How does a protein grip a site made largely of helices, where greasy leucine, valine and phenylalanine side chains lie among polar ones? A binder must cover the hydrocarbon while compensating any polar group it takes away from water. Our target is a GDSL esterase/lipase from Pentapetalae, and our binder is a nanobody, numbered sequentially along its chain. Every structure and binding effect described here is predicted, and none is measured.

Target: MLQKLYSLGARKFLIMGLYPLGCSPSVRARQPLRNRCIQSLNMVAHLFNAHLKSLVDVIKPQMPGSTLVYVNSYKIIRDIIKNPSSKGIISANKVNYVGFNDTSSACCEVGNGILCKRGGSTCANRSSYVYFDGLHPTEAVNVVLASKAYASNRNAEVYPMNVEQLTKL

Starting nanobody, our first lead: QVQLQESGGGLVQAGGSLRLSCVASGRTSGLIQMVWFRQAPGKERKFVAAIDGGRTYYAESVKGRFTISRDNAKNTVHLQMNSLKPEDTAVYYCHSVDALTFIEYWGKGTQVTVSS

The predicted pose of the binder on its target:
Amino acid sequence: MLQKLYSLGARKFLIMGLYPLGCSPSVRARQPLRNRCIQSLNMVAHLFNAHLKSLVDVIKPQMPGSTLVYVNSYKIIRDIIKNPSSKGIISANKVNYVGFNDTSSACCEVGNGILCKRGGSTCANRSSYVYFDGLHPTEAVNVVLASKAYASNRNAEVYPMNVEQLTKL
Amino acid sequence: QVQLQESGGGLVQAGGSLRLSCVASGRTSGLIQMVWFRQAPGKERKFVAAIDGGRTYYAESVKGRFTISRDNAKNTVHLQMNSLKPEDTAVYYCHSVDALTFIEYWGKGTQVTVSS
């Protein structure tokens, strides 16, 4: 995929890592253990993400003039789950702190798989939920991810640079 | 729809070697990663080694002693275990995940016992 995009002229790449899959509502529901993230699935995500991050350092010799930025979605979401009241969304025109109240349940009524049940109900305040359906984050989480990808100065969150820095290359 | 079957466990003296195999059968085309975990009595399952798209990963406690490899033609993953220690005694489980559904598949496990 990256080599094909390079041959078409792409030079700046953004790769988002996998979420902590073992913490998602539908994945938890498949296990006999209650109220815990599933460690084996989080290990699978961790190993996959280690491979994705390693591409940052090995891609330049193969595709000269390219820069790849890795976003550590896993860490950003785990940090939200750890400290949900302190990791809210910030509005574009004001700093409005809105924390998360639910880190483990789906906002929508989940059907047989991971998606919302057709005709099902949704929670009253989706901005306070980490997960919208059985796997996918809410818009509020995606805004946090986007803000970190764009402007974080922490290599643990975005590596080797953030998207704002990438756009200036 | 997927079955994982481990083999190759047994009793071995410290310093010896064993080779574990995990054969995947059923609808295996959607599986990502093949992972070995182990579980000592009374302990949680712990990561040992993984293979994904030609990349290999190892727990620090087994680096340099264990080697994971894949035979794609036979849907088989091997774990070569050299320089075995009593601390390696555990039930070894093969694990994989469906890429679309994230359903986990586990083998029944194979016992490895390392005597001093």

Q: What happens with Tyr57 to His in the nanobody's CDR2 loop, plus Phe102 to Leu and Glu104 to Tyr in CDR3?

A: The modelled interaction gets much weaker. In the current lead, Tyr57 rests on target Leu47, Phe102 on target Leu21 and Leu135, and Glu104 hydrogen-bonds to target Ser40. The variant has no reliable pose, so we cannot tell which contacts suffer.

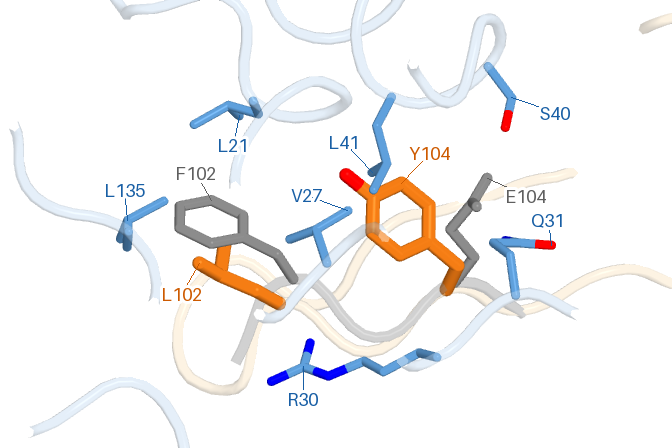
Phe102 to Leu and Glu104 to Tyr, overlaid on the earlier pose near target Leu21 and Ser40, with old side chains gray, new ones orange and target residues blue. The close-ups each come from a single predicted structure, whose polar contacts are dashed; only those that persist from model to model count as bonds in the text.

Q: Suppose we edit only CDR3: Val97 to His, Phe102 to Tyr and Glu104 to Asn?

A: This greatly weakens the modelled interaction and leaves the pose uncertain. Val97 and Phe102 meet target leucines, where added polar groups may lack partners.

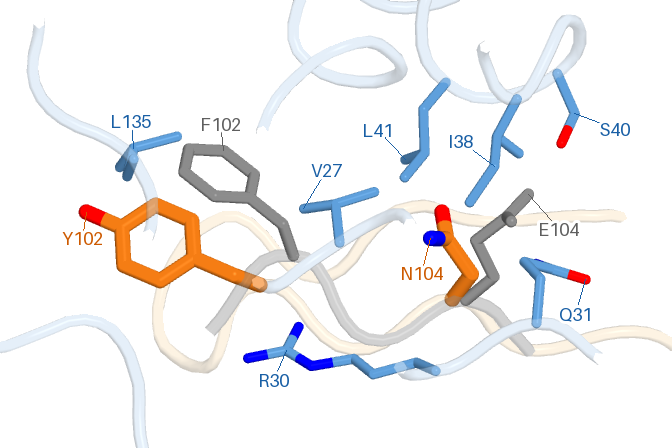
Phe102 to Tyr and Glu104 to Asn, overlaid near target Ser40 and Leu135.

Q: What about Gln33 to Asp in CDR1, with Arg55 to Asn and Tyr57 to Ala in CDR2?

A: The modelled interaction is far weaker. Gln33 hydrogen-bonds to the backbone of target Val44, and Arg55 to target His51. All three replacements are shorter and may not reach their partners, though no dependable pose shows this.

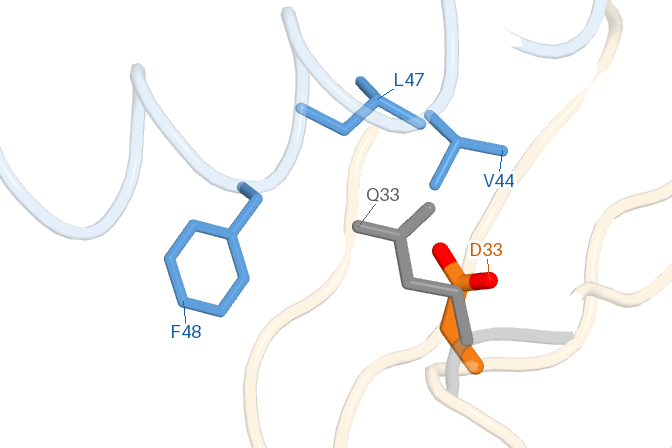
Gln33 to Asp, overlaid near target Val44, Leu47 and Phe48.

Q: How do Tyr57 to Phe, Val97 to Tyr and Thr101 to Val fare?

A: They make the modelled interaction much weaker, with no settled pose. Thr101 bonds to target Arg30 through its backbone, which valine also has. Crowding by Tyr97 against target Leu41 is one possible explanation.

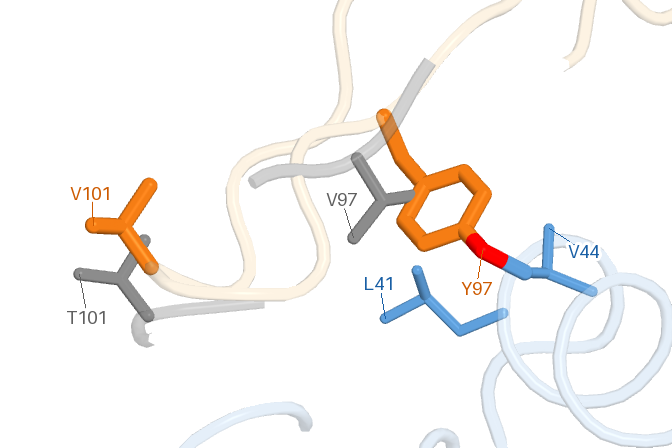
Val97 to Tyr and Thr101 to Val, with target Leu41 and Val44.

Q: What follows from Ala50 to Val and Tyr57 to Arg in CDR2, with His95 to Arg in CDR3?

A: A far weaker modelled interaction. The binder's Ala50 only grazes target Leu47, and His95 grazes target Ser40 and Val44. The pose is unresolved, but two long, charged arginines may be awkward beside these uncharged residues.

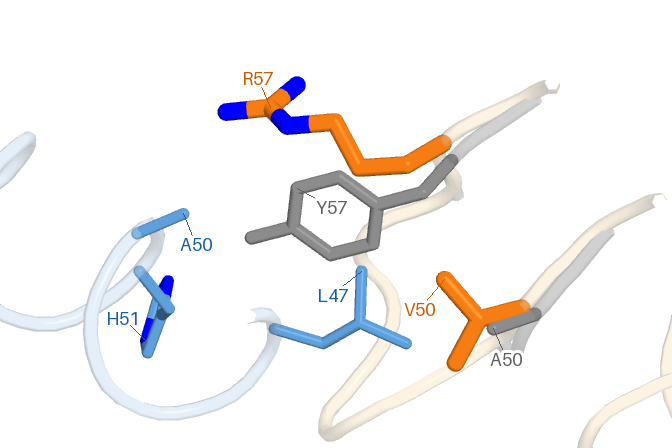
Tyr57 to Arg and Ala50 to Val, overlaid near target Leu47 and His51.

Q: And Ala50 to Tyr, Thr101 to Val and Glu104 to Phe?

A: The modelled interaction weakens sharply, and the binder cannot be placed reliably. Phenylalanine cannot make Glu104's side-chain hydrogen bond to target Ser40, and tyrosine may not fit where alanine sat.

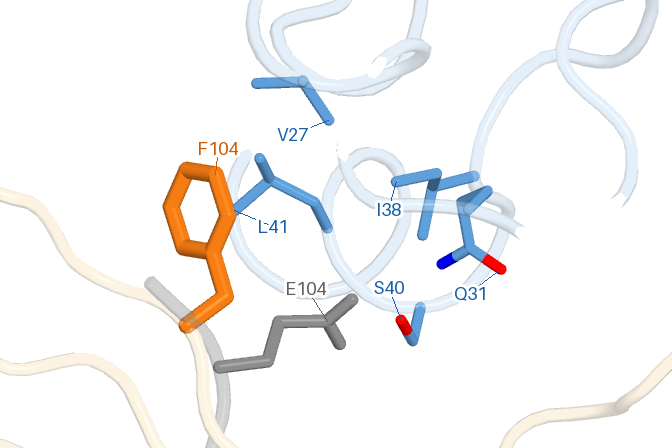
Glu104 to Phe, with target Ile38, Ser40 and Leu41.

Q: What if each edit keeps its chemical class: Asp52 to Glu and Arg55 to Lys in CDR2, with Phe102 to Trp?

A: The modelled interaction becomes much weaker, with no trustworthy pose. Similar chemistry need not mean similar shape: lysine may miss Arg55's bond to target His51, and tryptophan needs more room beside target Leu21.

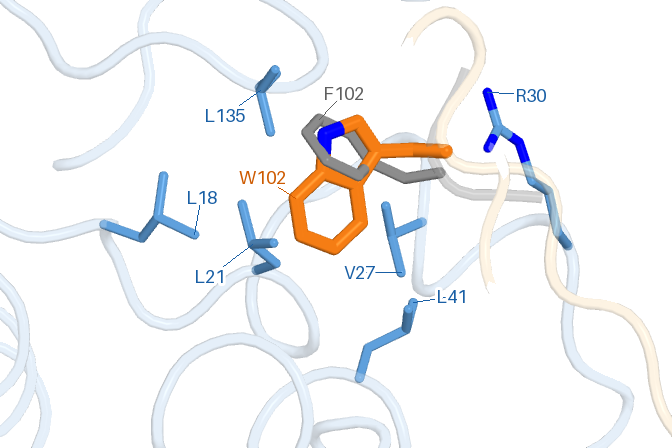
Phe102 to Trp, overlaid near target Leu21 and Leu135.

Q: Consider Ile32 to Leu in CDR1, Asp52 to Glu and Thr101 to Met. Which way does it go?

A: Toward a weaker modelled interaction, though by less than the earlier variants. Ile32 and Asp52 merely brush target Val44 and Phe48, and Thr101 bonds through its backbone. With the new pose uncertain, contacts do not explain the loss.

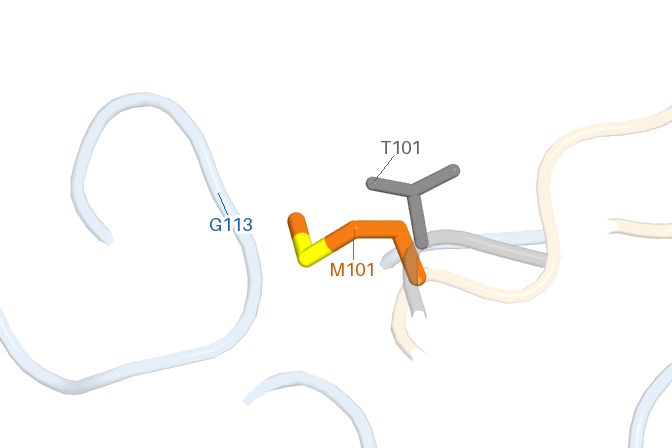
Thr101 to Met, with target Gly113.

Q: What do Asp52 to Gln, Arg55 to Leu and Phe102 to Ser do?

A: They leave the modelled interaction far weaker and the pose undetermined. Leucine gives up the hydrogen bond to target His51, while serine removes the ring lying against target Leu21 and Leu135. Either could matter.

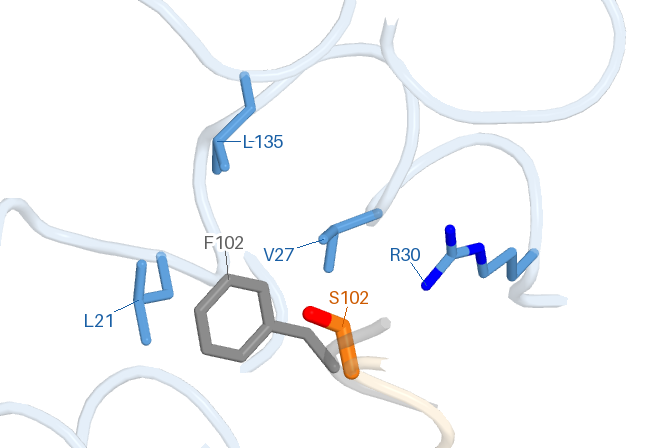
Phe102 to Ser, overlaid near target Leu21 and Leu135.

Q: How about Gln33 to Phe, Tyr57 to Phe and, in CDR3, Leu100 to Lys?

A: The modelled interaction gets stronger, and this variant becomes the current lead. Phe33 gives up glutamine's hydrogen bond but spreads from target Val44 onto Leu47 and Phe48. Phe57 stays on target Leu47, position 100 has no steady contact before or after, and Phe102 loses target Leu135. Covering more greasy surface with Phe33 plausibly helps, although no variant isolates that edit.

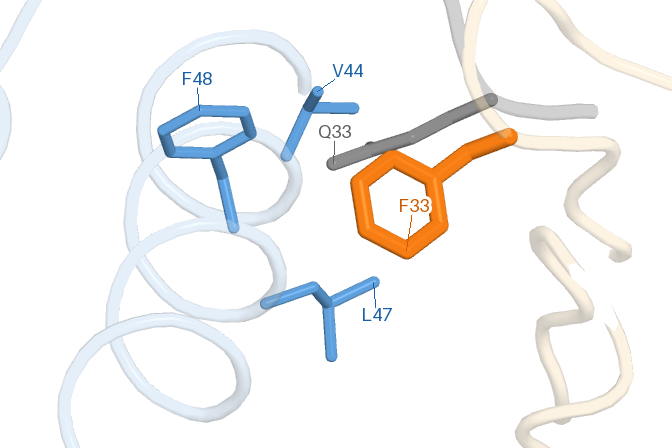
Gln33 to Phe, with target Val44, Leu47 and Phe48.

Q: From this lead, what comes of His95 to Asn, Phe102 to Tyr and Glu104 to Pro?

A: The modelled interaction weakens greatly, and no clear pose emerges. Proline cannot supply Glu104's side-chain bond to target Ser40. It may also bend the loop that holds Phe102 against target Leu21 and Arg30.

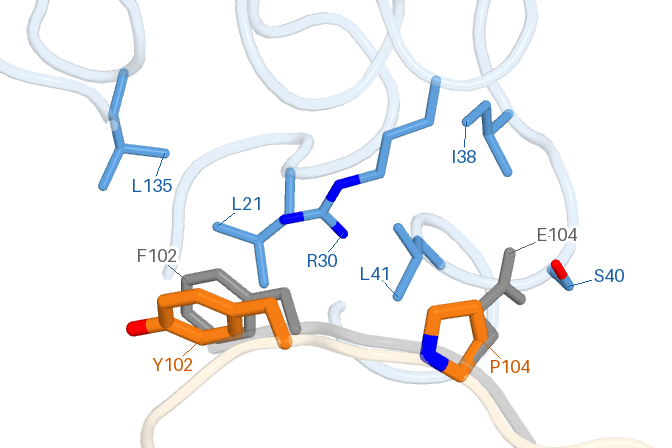
Glu104 to Pro and Phe102 to Tyr, overlaid near target Leu21, Arg30 and Ser40.

Q: What about Ile32 to Val, Phe33 to Tyr and Phe102 to Asn?

A: The result is a much weaker modelled interaction, without a reliable pose. Ile32 and Phe33 both cover target Val44, and Phe102 covers target Leu21. Smaller or more polar replacements probably suit those surfaces less well.

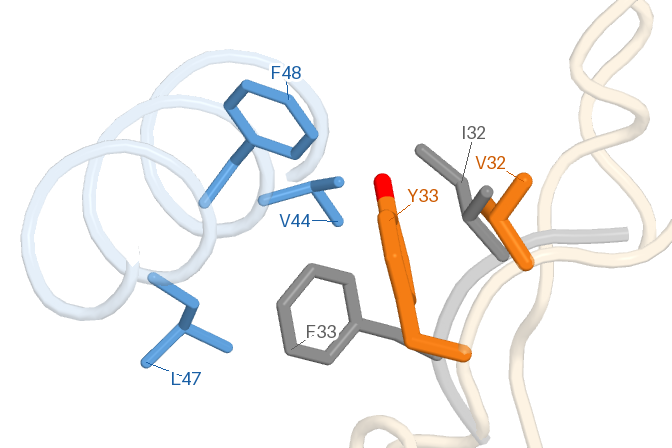
Phe33 to Tyr and Ile32 to Val, overlaid near target Val44, Leu47 and Phe48.

Q: Suppose Phe33 to Tyr comes instead with Thr101 to Met and Ile103 to Leu in CDR3?

A: The modelled interaction is far weaker. The binder shifts, and Tyr33 leaves target Leu47 and Phe48 to hydrogen-bond with target Ser40 and the Leu41 backbone. Met101 and Leu103 only skim target Arg30. Val97 loses target Leu41, Phe102 trades target Leu21 for Val27, and binder Glu44 loses a salt bridge to target Arg36. The new hydrogen bonds apparently cannot repay these losses.

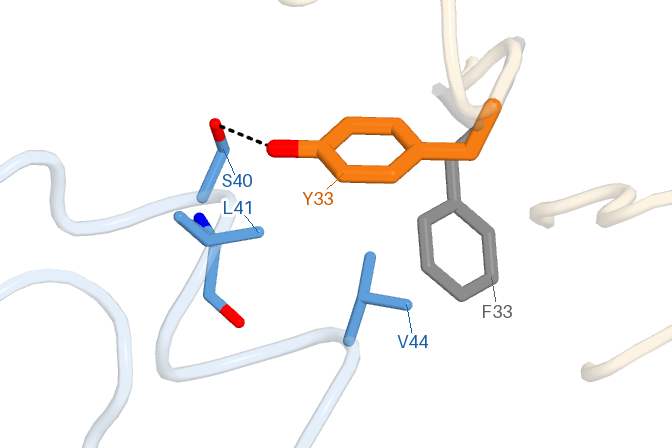
Phe33 to Tyr near target Ser40, Leu41 and Val44, with the old binder overlaid on the new pose.

Q: What is the effect of Phe57 to Leu, Phe102 to Lys and Glu104 to Asn?

A: A large weakening of the modelled interaction, with the pose in doubt. The rings on target Leu47 and Leu21 both go, and lysine may bring an unwelcome positive charge near target Arg30.

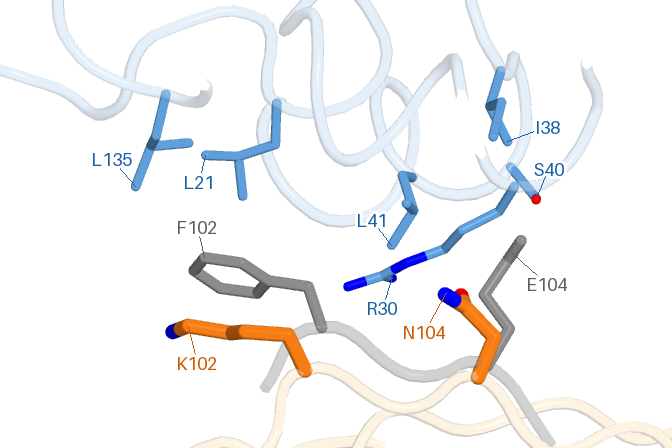
Glu104 to Asn and Phe102 to Lys, overlaid near target Leu21, Arg30 and Ser40.

Q: And Gly30 to Asn in CDR1, with Asp52 to Val and Arg55 to Leu?

A: Together they strengthen the modelled interaction, and all three carry into the new lead. Asp52 had no steady contact, whereas Val52 sits on target Val44. Leu55 exchanges arginine's hydrogen bond for packing against target Phe48 and His51. Binder position 30 still has no steady contact.

The pose shifts too: Phe33 moves from target Leu47 and Phe48 toward Leu41, Phe57 gains target His51, and Val35 meets target Met43. Replacing two charges with hydrocarbon probably suits this helix face. Yet Leu55 also appeared in a much weaker variant, so it is no guarantee alone.

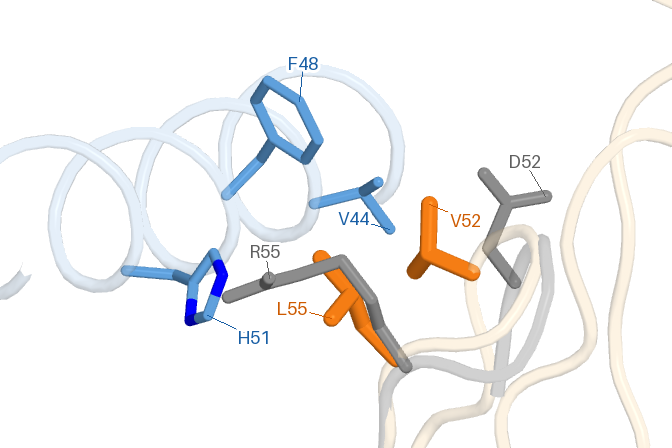
Arg55 to Leu and Asp52 to Val near target Val44, Phe48 and His51, with the old binder overlaid on the new pose.

Q: What do three tyrosines do: Phe57 to Tyr, Val97 to Tyr and Thr101 to Tyr?

A: The modelled interaction gets much weaker. Tyr57 keeps target Leu47 but loses His51, and Tyr101 loses a faint touch on target Arg30. Tyr97 meets the same target Ile38 and Leu41 that valine did, while Glu104 regains its bond to target Ser40. These modest changes hardly explain so large a drop.

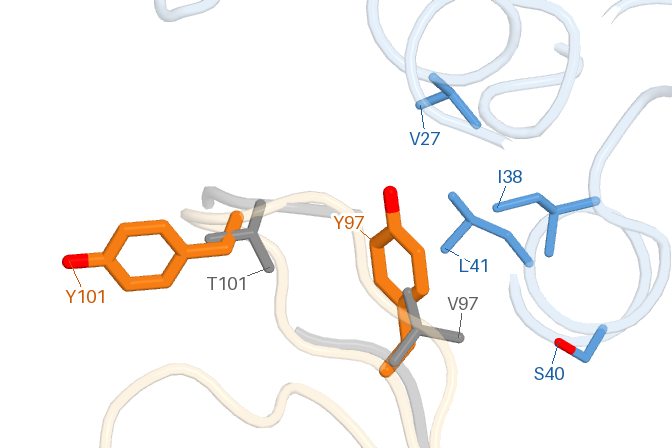
Val97 to Tyr and Thr101 to Tyr, with target Val27, Ile38 and Leu41.

Q: How do Phe33 to Ala, Phe57 to Tyr and, in CDR3, Ala99 to Glu compare?

A: Their modelled interaction is far weaker, and the pose is uncertain. Ala99 has no steady contact to lose, so the likelier cost is removing Phe33's ring from target Leu41 and Val44.

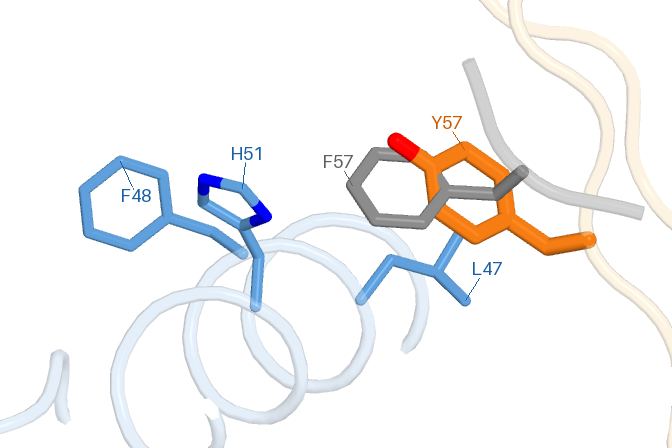
Phe57 to Tyr, with target Leu47, Phe48 and His51.

Q: What happens with Val52 to His, Thr101 to His and Phe102 to Tyr?

A: The modelled interaction weakens markedly. His52 loses valine's hold on target Val44, and nearby Leu55 and Phe57 both lose target His51. Tyr102 keeps most of phenylalanine's contacts but not target Ile114, while His101, like threonine, just brushes target Arg30. Looser packing in both loops may be responsible.

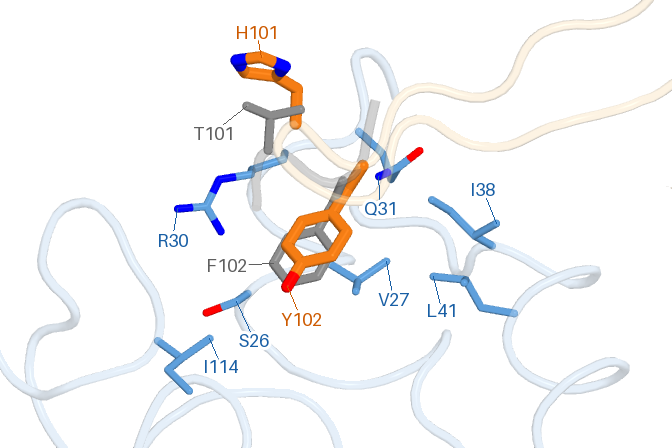
Phe102 to Tyr and Thr101 to His, with target Val27, Arg30 and Ile114.

The best design overall carries Gly30 to Asn, Gln33 to Phe, Asp52 to Val, Arg55 to Leu, Tyr57 to Phe and Leu100 to Lys. Its modelled interaction is far stronger than the starting one, and its interface is predicted with moderate confidence.

Final nanobody: QVQLQESGGGLVQAGGSLRLSCVASGRTSNLIFMVWFRQAPGKERKFVAAIVGGLTFYAESVKGRFTISRDNAKNTVHLQMNSLKPEDTAVYYCHSVDAKTFIEYWGKGTQVTVSS

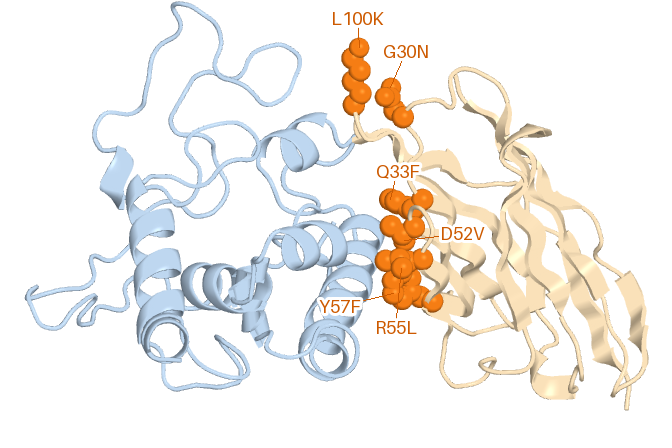
The whole final complex, with the target pale blue, the binder pale orange and side chains that differ from the start as orange spheres.

So what does this target want? The predictions favor nonpolar cover along its helix: binder Phe33 and Val52 on target Val44, Leu55 on Phe48 and His51, and Phe57 on Leu47 and His51. Binder Val35, Phe37 and Phe47 cover target Met43.

In CDR3, they favor compact Val97 against target Ile38 and Leu41, with His95 hydrogen-bonding to target Ser40 and Glu104 beside target Ile38. Phe102 lies across target Ser26, Val27, Arg30 and Ile114, and its backbone bonds to target Gln31.

They argue against polar or tiny side chains at binder position 33, charged or polar ones at 52, rings at 97, and replacing Thr101, Phe102 or Glu104. Because edits always came in groups, these preferences belong to combinations more securely than to any single residue.